The target is a phage tail assembly protein from Nevskia sp., possibly a single domain of it.

Target sequence: MKTITGTLRDGITISGKTHLEFELREPTTDDLFEAEDEAGTDTPLKFNGAVIARTLVRCGTFNGPFTFQMIRKLTRRDYVTLSNAMKEAEKLGEG

Starting nanobody, numbered sequentially along the chain: EVQLVESGGGLVQTGDSLRLSCAASGSTSNFYSMAWFRQAPGKQRELVARVFSDGYTTYADFAKVRFTISRDTAKQTVYLQMSSLRPEDTAVYYCAVAYRNDQYWGQGTQVTVSS

Folding the sequences together gives this model.
Amino acid sequence: MKTITGTLRDGITISGKTHLEFELREPTTDDLFEAEDEAGTDTPLKFNGAVIARTLVRCGTFNGPFTFQMIRKLTRRDYVTLSNAMKEAEKLGEG
Amino acid sequence: EVQLVESGGGLVQTGDSLRLSCAASGSTSNFYSMAWFRQAPGKQRELVARVFSDGYTTYADFAKVRFTISRDTAKQTVYLQMSSLRPEDTAVYYCAVAYRNDQYWGQGTQVTVSS
């Protein structure tokens, strides 16, 4: 099982503390199906956000539970950072 | 509504083993992960271990060697096998899950380790 790590520019703020360093696990096909069920069809941003919420392992000192609401509060730049990291995690599973 | 019921806590001696269980019930089974947290008196709640829907596990440093998280996918039940217990492990142990915008927490089960 492989994970990808990275750093957010603006971070996730939880209980007044801002967390920057994240770790994502590789999504499975089941994660994608469940995210589709959660987000509905024709909602690519919400779909990708649900996959991120399901696969975040930790961010800074926060070890979850992560919710979709936390993903909704990301800056656009940080959302793109996590989305790119998720694509990299998929490639590690192939190699 | 999701309900979490922990069991298996109790009073044990240093060096003993103990197995905690947490059964999830309610209208959904699509949790992102299932986790154990603990809180000792006067301390902040801290992660012990988490298992994701794909079987990926993560552990706090203090738990990596002595504790094992596992799940029964058919029963939506998560377990924590604790070995070589120490007085420092004394705490209330909580089960936690998340789905969509909600977190769900159990009421906790007390683990007390005497010298």
């Amino acid at each position: 099982m492989k994970t990808i790590t990275g750093t957010l520019r603006d971070g996730i703020t939880i209980s007044g503390k801002t967390h920057l360093e994240f770790e994502l696990r590789e999504p499975t096909t089941d994660d994608l199906f469940e995210a589709e069920d959660e987000a509905g069809t024709d909602t690519p941003l919400k779909f990708n956000g649900a996959v991120i919420a399901r696969t975040l392992v930790r961010c800074g000192t926060f070890n979850g539970p992560f919710t979709f609401q936390m993903i909704r509060k990301l800056t656009r730049r940080d959302y793109v950072t996590l989305s790119n990291a998720m694509k990299e995690a998929e490639k590690l599973g192939e190699g | 509504e999701v309900q979490l019921v922990e069991s298996g806590g109790g009073l044990v001696q240093t060096g003993d083993s103990l197995r905690l269980s947490c059964a999830a019930s309610g209208s959904t089974s699509n949790f992102y992960s299932m986790a154990w947290f603990r809180q000792a008196p006067g301390k902040q709640r801290e992660l012990v271990a988490r298992v994701f829907s794909d079987g990926y596990t993560t552990y706090a440093d203090f738990a990596k060697v002595r504790f094992t998280i596992s799940r029964d996918t058919a029963k939506q039940t998560v377990y924590l096998q604790m070995s070589s217990l120490r007085p420092e492990d004394t705490a209330v142990y909580y089960c936690a899950v998340a789905y969509r915008n909600d977190q769900y927490w159990g009421q906790g089960t007390q683990v007390t380790v005497s010298s």

All the structures and binding calls here come from prediction, and none from measurement.

Q: What do the replacements F31Y and R100M do to the starting nanobody?

A: Predicted binding is greatly reduced, and the mutant has no reliable pose. Phe31 in CDR1 only grazes the target's Arg54, but Arg100 in CDR3 packs on the target's Glu38 and hydrogen bonds to the backbones of Glu38 and Phe68. Losing its positive charge beside an acid is the likelier cause, though the replacements are not separated.

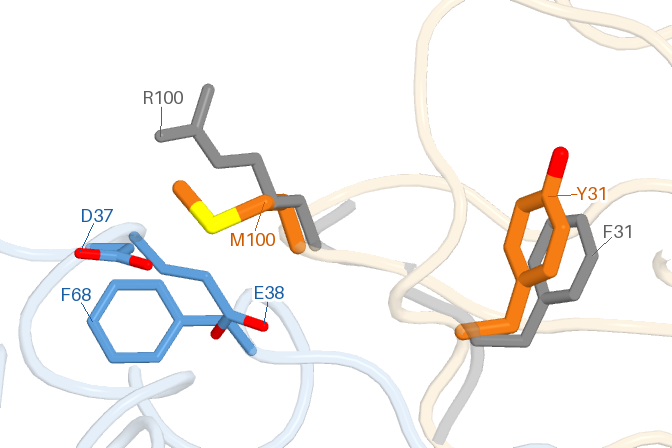
R100M and F31Y with target Asp37, Glu38 and Phe68, showing old side chains in gray, new ones in orange and target residues in blue. The close-ups each come from a single predicted structure, whose polar contacts are dashed; only those that persist from model to model count as bonds in the text.

Q: How does Y32N fare together with F52H?

A: The pair is computed to be strongly unfavorable. Tyr32 in CDR1 hydrogen bonds to the target's Glu38 and rests against Ala53, Arg54 and Thr67, while Phe52 in CDR2 covers the target's Arg25, Leu56 and Val57. The model cannot place the mutant convincingly, perhaps because smaller, more polar side chains fill these sites poorly.

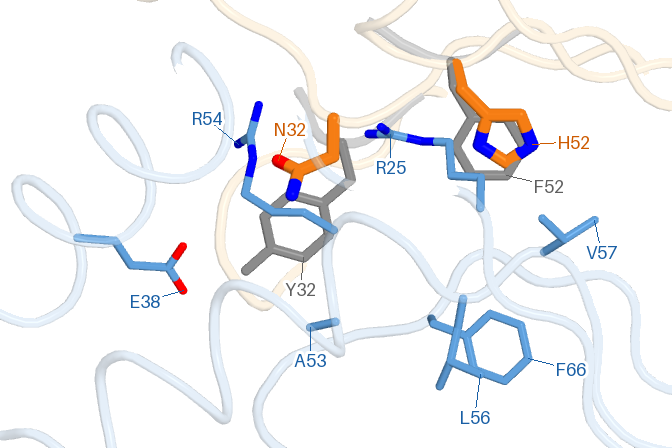
Y32N and F52H, overlaid on the earlier pose, with target Arg25, Glu38, Arg54 and Val57.

Q: What happens with R50I and Y56D in CDR2?

A: Predicted affinity decreases sharply, leaving no dependable complex. The binder's Arg50 hydrogen bonds to the backbone of target Asn63, which an isoleucine side chain cannot do. Its Tyr56 lies on the target's Met1, Thr3, Arg25 and Val57, a partly nonpolar patch where a charge may be costly. Either replacement could be responsible.

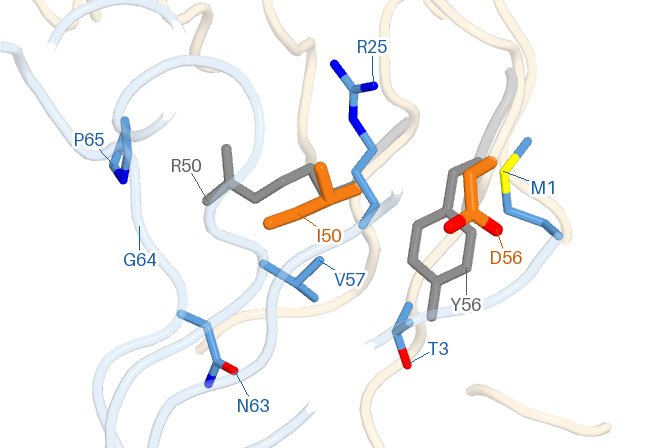
Y56D and R50I, overlaid on the earlier pose, with target Met1, Arg25, Val57 and Asn63.

Q: And Y99N with D102N in CDR3?

A: By the model, this mutant is far less likely to bind, and its pose is uncertain. The binder's Tyr99 only brushes target Glu38, and its Asp102 only brushes target Thr67, so the contacts do not explain the result. An effect on the loop's shape is possible.

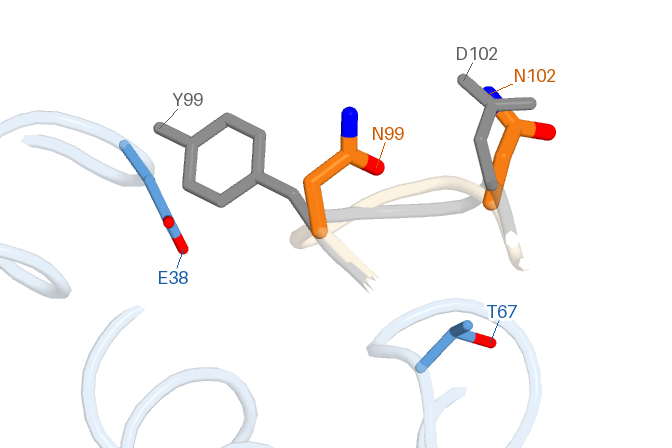
Y99N and D102N with target Glu38 and Thr67.

Q: What is the effect of combining D54F, R100S and N101R?

A: The predicted effect is strongly negative, with no trustworthy pose. In CDR2, phenylalanine cannot keep Asp54's salt bridge to the target's Arg25. In CDR3, short, neutral serine replaces Arg100 beside target Glu38, and a bulky cation replaces Asn101, which hydrogen bonds to the backbone of target Gln69. No single replacement can be blamed.

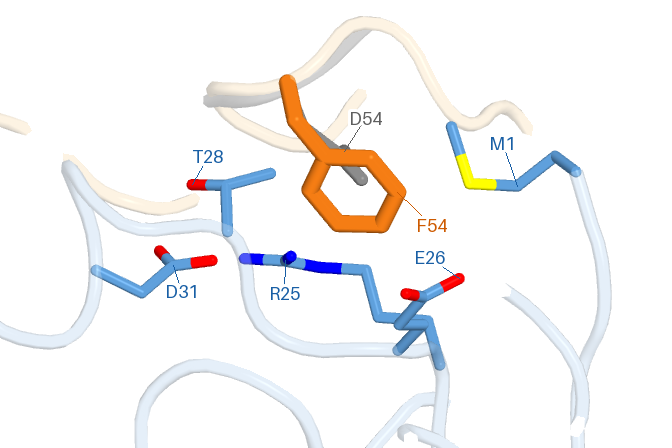
D54F, overlaid on the earlier pose, with target Arg25, Thr28 and Asp31.

Q: How do F52Y and Y99R compare with the running best?

A: Predicted binding is reduced, and the docking becomes uncertain. Tyrosine keeps the ring of the binder's Phe52 but adds a hydroxyl, which may fit badly by the target's Leu56 and Val57. Arg99 adds charge to CDR3 at a position that scarcely meets target Glu38, and it could also contribute.

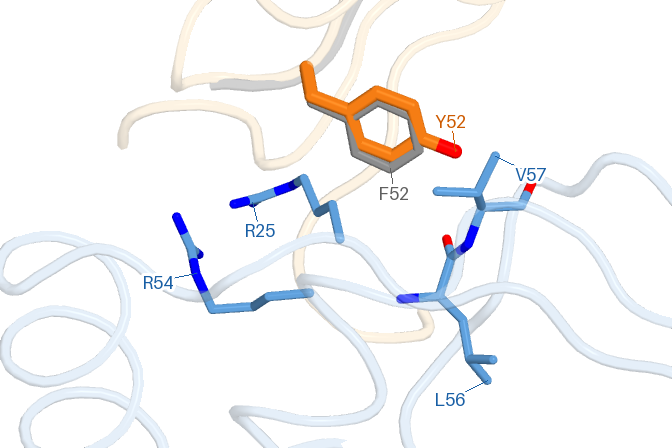
F52Y, overlaid on the earlier pose, with target Arg25, Leu56 and Val57.

Q: What about S53E and T58Y in CDR2?

A: Predicted affinity decreases steeply, and no clear binding mode emerges. The binder's Ser53 hydrogen bonds to the target's Asp31, so glutamate would bring a larger, like-charged group toward that helix and its Asp30. Thr58 makes only glancing contact with target Val57, and the effect of a ring there is unresolved.

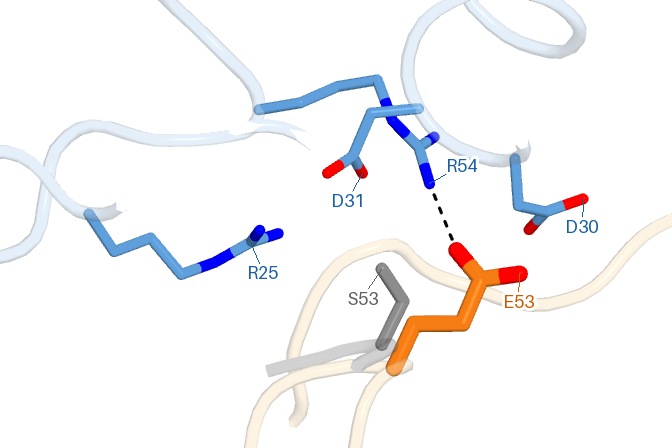
S53E with target Arg25, Asp30, Asp31 and Arg54.

Q: How does the nanobody respond to R50T and T58P?

A: The mutant is computed to be highly unfavorable and has no settled pose. Threonine is probably too short to reproduce the contacts of the binder's Arg50 with the target's Asn63 backbone and Gly64. Proline at 58, near target Val57, removes a backbone hydrogen bond donor and might distort the binder itself.

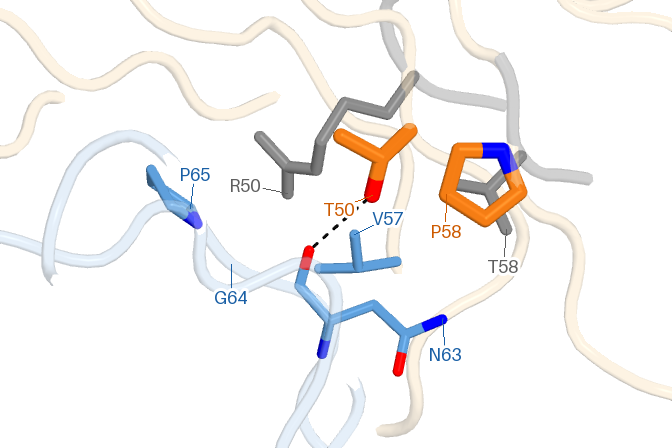
R50T and T58P with target Val57, Asn63, Gly64 and Pro65.

Q: What if F52Y is paired with D102E?

A: Predicted binding is much reduced, and the model finds no convincing placement. Glutamate preserves the charge of the binder's Asp102, which hardly reaches target Thr67. Both mutants carrying Tyr52 lose ground, suggesting that the target's Leu56 and Val57 prefer an unsubstituted ring, although F52Y is never tested alone.

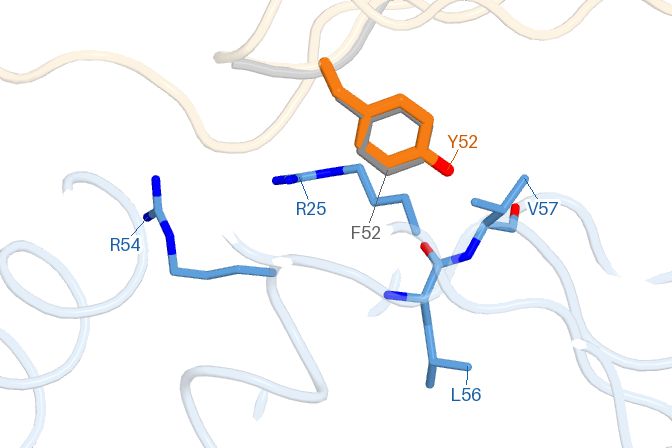
F52Y, overlaid on the earlier pose, with target Arg25, Arg54, Leu56 and Val57.

Q: What comes of T28I, N30S and Y32S in CDR1?

A: The model makes this mutant much less likely to bind and gives it no firm pose. The binder's Thr28 has no consistent target contact, while its Asn30 hydrogen bonds to target Glu34. Serine at 32 has neither tyrosine's reach to target Glu38 nor its broad packing surface, a plausible but unisolated cause. The starting design remains the running best.

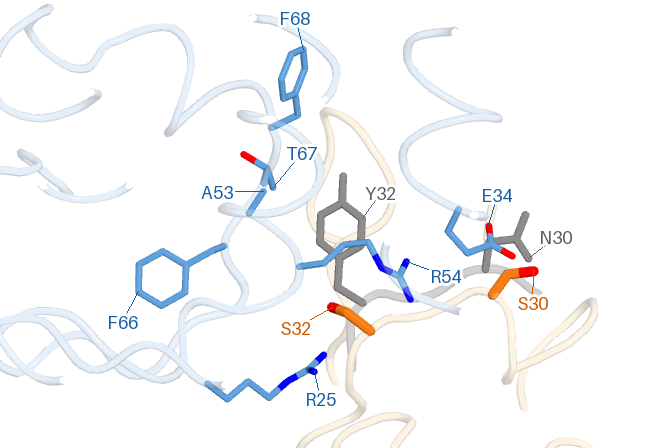
Y32S and N30S with target Glu34, Ala53, Arg54 and Thr67.

Q: What do N101D and Q103A do in CDR3?

A: Predicted affinity increases, and this mutant becomes the running best. Asp101 keeps asparagine's hydrogen bond to the backbone of target Gln69 and adds packing and a salt bridge with target Arg72. Ala103 gives up glutamine's hydrogen bond to the backbone of target Pro65 but still packs on that residue. The new charge pair may help, as may a small nonpolar group beside the proline.

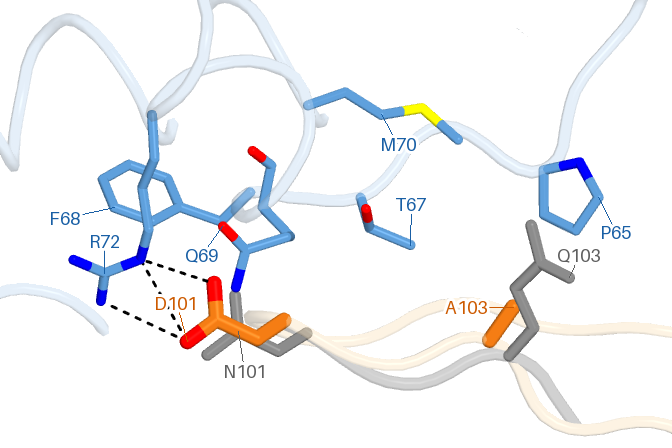
N101D and Q103A with target Pro65, Gln69 and Arg72.

Q: What does R100V do on its own?

A: Its predicted effect is large and negative. Val100 still packs on the target's Glu38 and keeps the backbone-to-backbone hydrogen bond with Phe68, but the hydrogen bond to Glu38's backbone disappears. The binder's Asn30 also leaves target Glu34, and its Asp101 stops packing on target Arg72. Together with the methionine and serine mutants, this suggests that the acidic site favors a long, positive hydrogen bond donor.

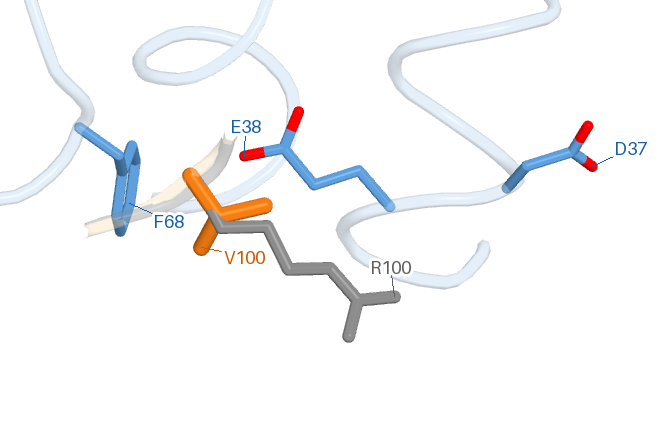
R100V with target Asp37, Glu38 and Phe68.

Q: How do D101S and A103E change the running best?

A: Predicted binding is greatly reduced. The binder's Ser101 loses the salt bridge with target Arg72 and the hydrogen bond to Gln69, and merely skims the target's Thr67, Phe68 and Gln69. Glu103 still packs on target Pro65, but sets a charge against a nonpolar ring. This mutant cannot tell those possible costs apart.

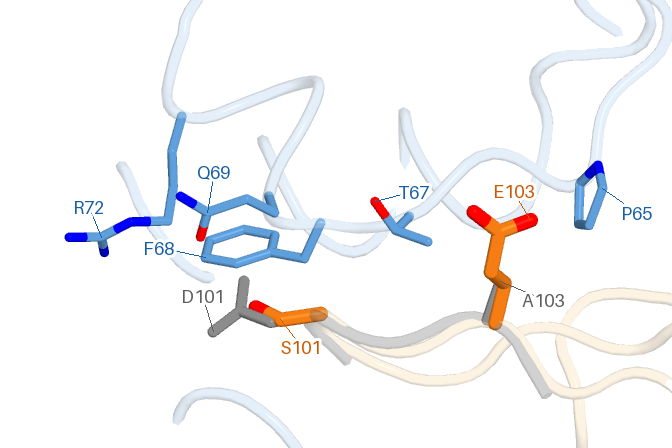
D101S and A103E with target Pro65, Gln69 and Arg72.

Q: What happens when D54R reverses a charge in CDR2?

A: Predicted binding is essentially unchanged, so the running best keeps its aspartate. The binder's new arginine gives up the salt bridge with target Arg25 and packs on the target's Thr28 and Asp30. The binder's Ser53 also loses a hydrogen bond to the target's own Arg54. Lying against acidic Asp30 may offset these losses, as this site offers charges of both signs.

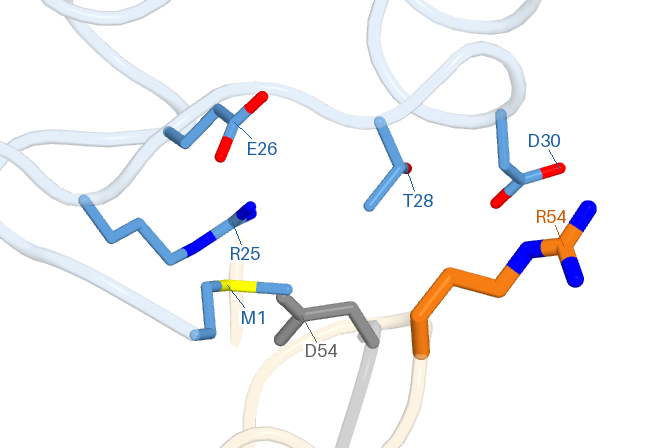
D54R with target Arg25, Thr28 and Asp30.

Q: What is the result of T58S, D101T and D102G?

A: The combination is computed to be very unfavorable, and no credible pose results. Threonine cannot keep the salt bridge between the binder's Asp101 and target Arg72, and glycine may loosen CDR3. The binder's Thr58 and Asp102 only graze target Val57 and Thr67 respectively, so the contacts leave the size of the loss unexplained.

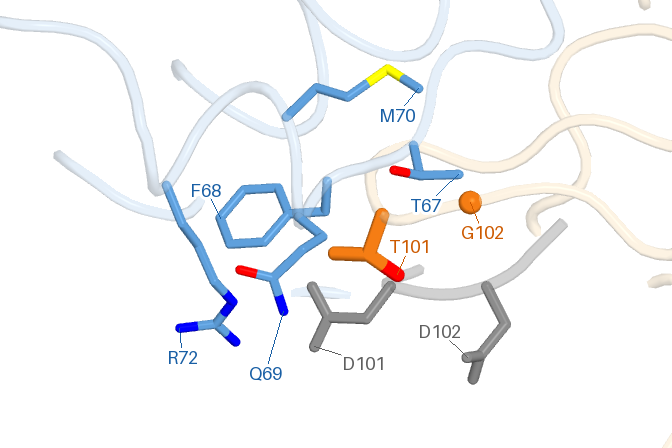
D101T and D102G, overlaid on the earlier pose, with target Thr67, Gln69 and Arg72.

Q: How does a mutant with Y56T, Y99M and D101S fare?

A: Predicted binding is improved, making it the new running best. Thr56 keeps contact with the target's Met1 and Arg25 but releases Thr3 and Val57. Met99 lightly touches target Thr67 and Phe68 instead of Glu38, and Ser101 again gives up its bonds to target Gln69 and Arg72.

Elsewhere, the binder's Tyr32 gains packing on target Phe68, its Arg50 reaches target Val57, and its Asp54 hydrogen bonds to target Thr28. Its Asn30 leaves target Glu34, and its Phe52 leaves target Leu56. The interface may be settling into a closer fit, though no one replacement earns the credit. The Arg72 salt bridge is evidently dispensable here, which casts suspicion on Glu103 in the earlier D101S mutant.

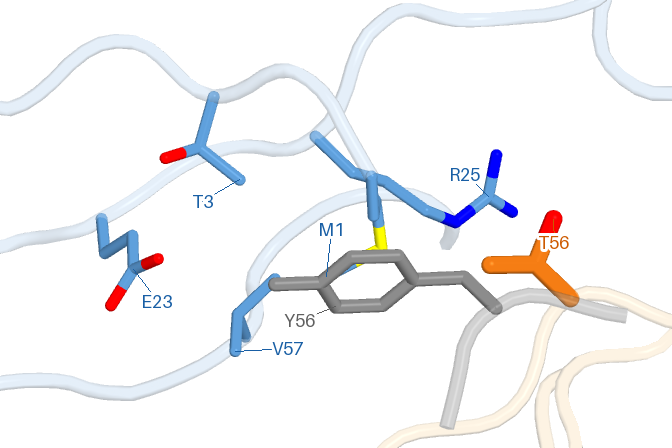
Y56T with target Met1, Thr3, Arg25 and Val57.

Q: What does D54E do in CDR2?

A: By the model, the mutant is more likely to bind, and it becomes the running best. Glu54 keeps the salt bridge with the target's Arg25 and the packing on Asp30 and Asp31, and still sits near Asp31's like charge. It trades a hydrogen bond to target Thr28 for packing on Thr28 and Arg25, while the binder's framework Phe37 gains contact with target Gly64. The extra methylene probably lets the side chain lie along this surface while keeping its charge partner.

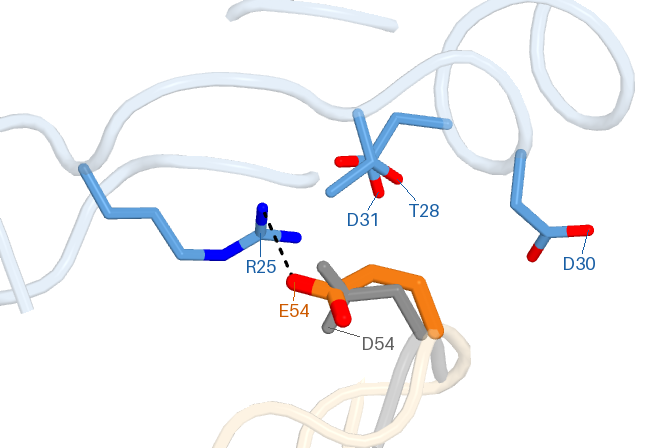
D54E with target Arg25, Thr28, Asp30 and Asp31.

That mutant is the overall best, carrying D54E, Y56T, Y99M, D101S and Q103A. Its modelled interface is confident, and its predicted binding is greatly improved over the start.

Final sequence: EVQLVESGGGLVQTGDSLRLSCAASGSTSNFYSMAWFRQAPGKQRELVARVFSEGTTTYADFAKVRFTISRDTAKQTVYLQMSSLRPEDTAVYYCAVAMRSDAYWGQGTQVTVSS

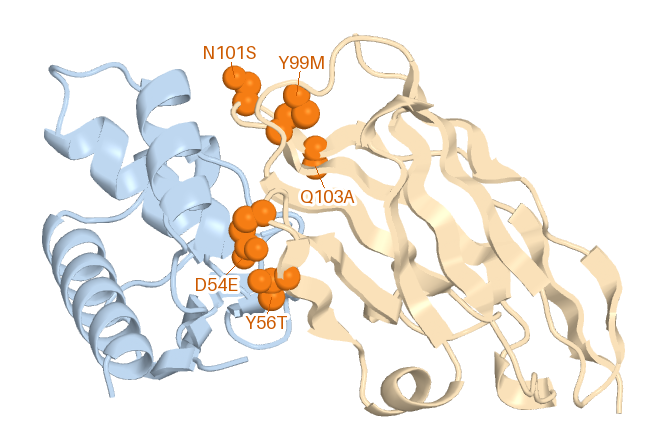
The whole final complex, with the target in pale blue, the binder in pale orange and side chains that differ from the start as orange spheres.

Q: What does this target want from a binder?

A: At the target's helical Glu38 and Phe68, the predictions favor Tyr32 and Arg100 on the binder. The tyrosine supplies a broad ring and a hydrogen bond, and the arginine forms a salt bridge with Glu38 in the final model. The target's Pro65 loop takes nonpolar packing from the binder's Phe37, Ala98, Ala103 and Trp105.

Around the target's strand residues Arg25 and Val57, they favor keeping the binder's Phe52 for packing and its Arg50 for hydrogen bonds to the backbones of target Val57 and Asn63. Binder position 54 does best with glutamate, which pairs with target Arg25, while small polar residues suffice at 53, 56 and 101.

The clearest predicted liability is replacing Arg100 with a short nonpolar residue. With less certainty, because the replacements come in groups, the predictions discourage shrinking Tyr32 or Arg50, making Phe52 more polar, and placing acids at binder positions 53, 56 or 103.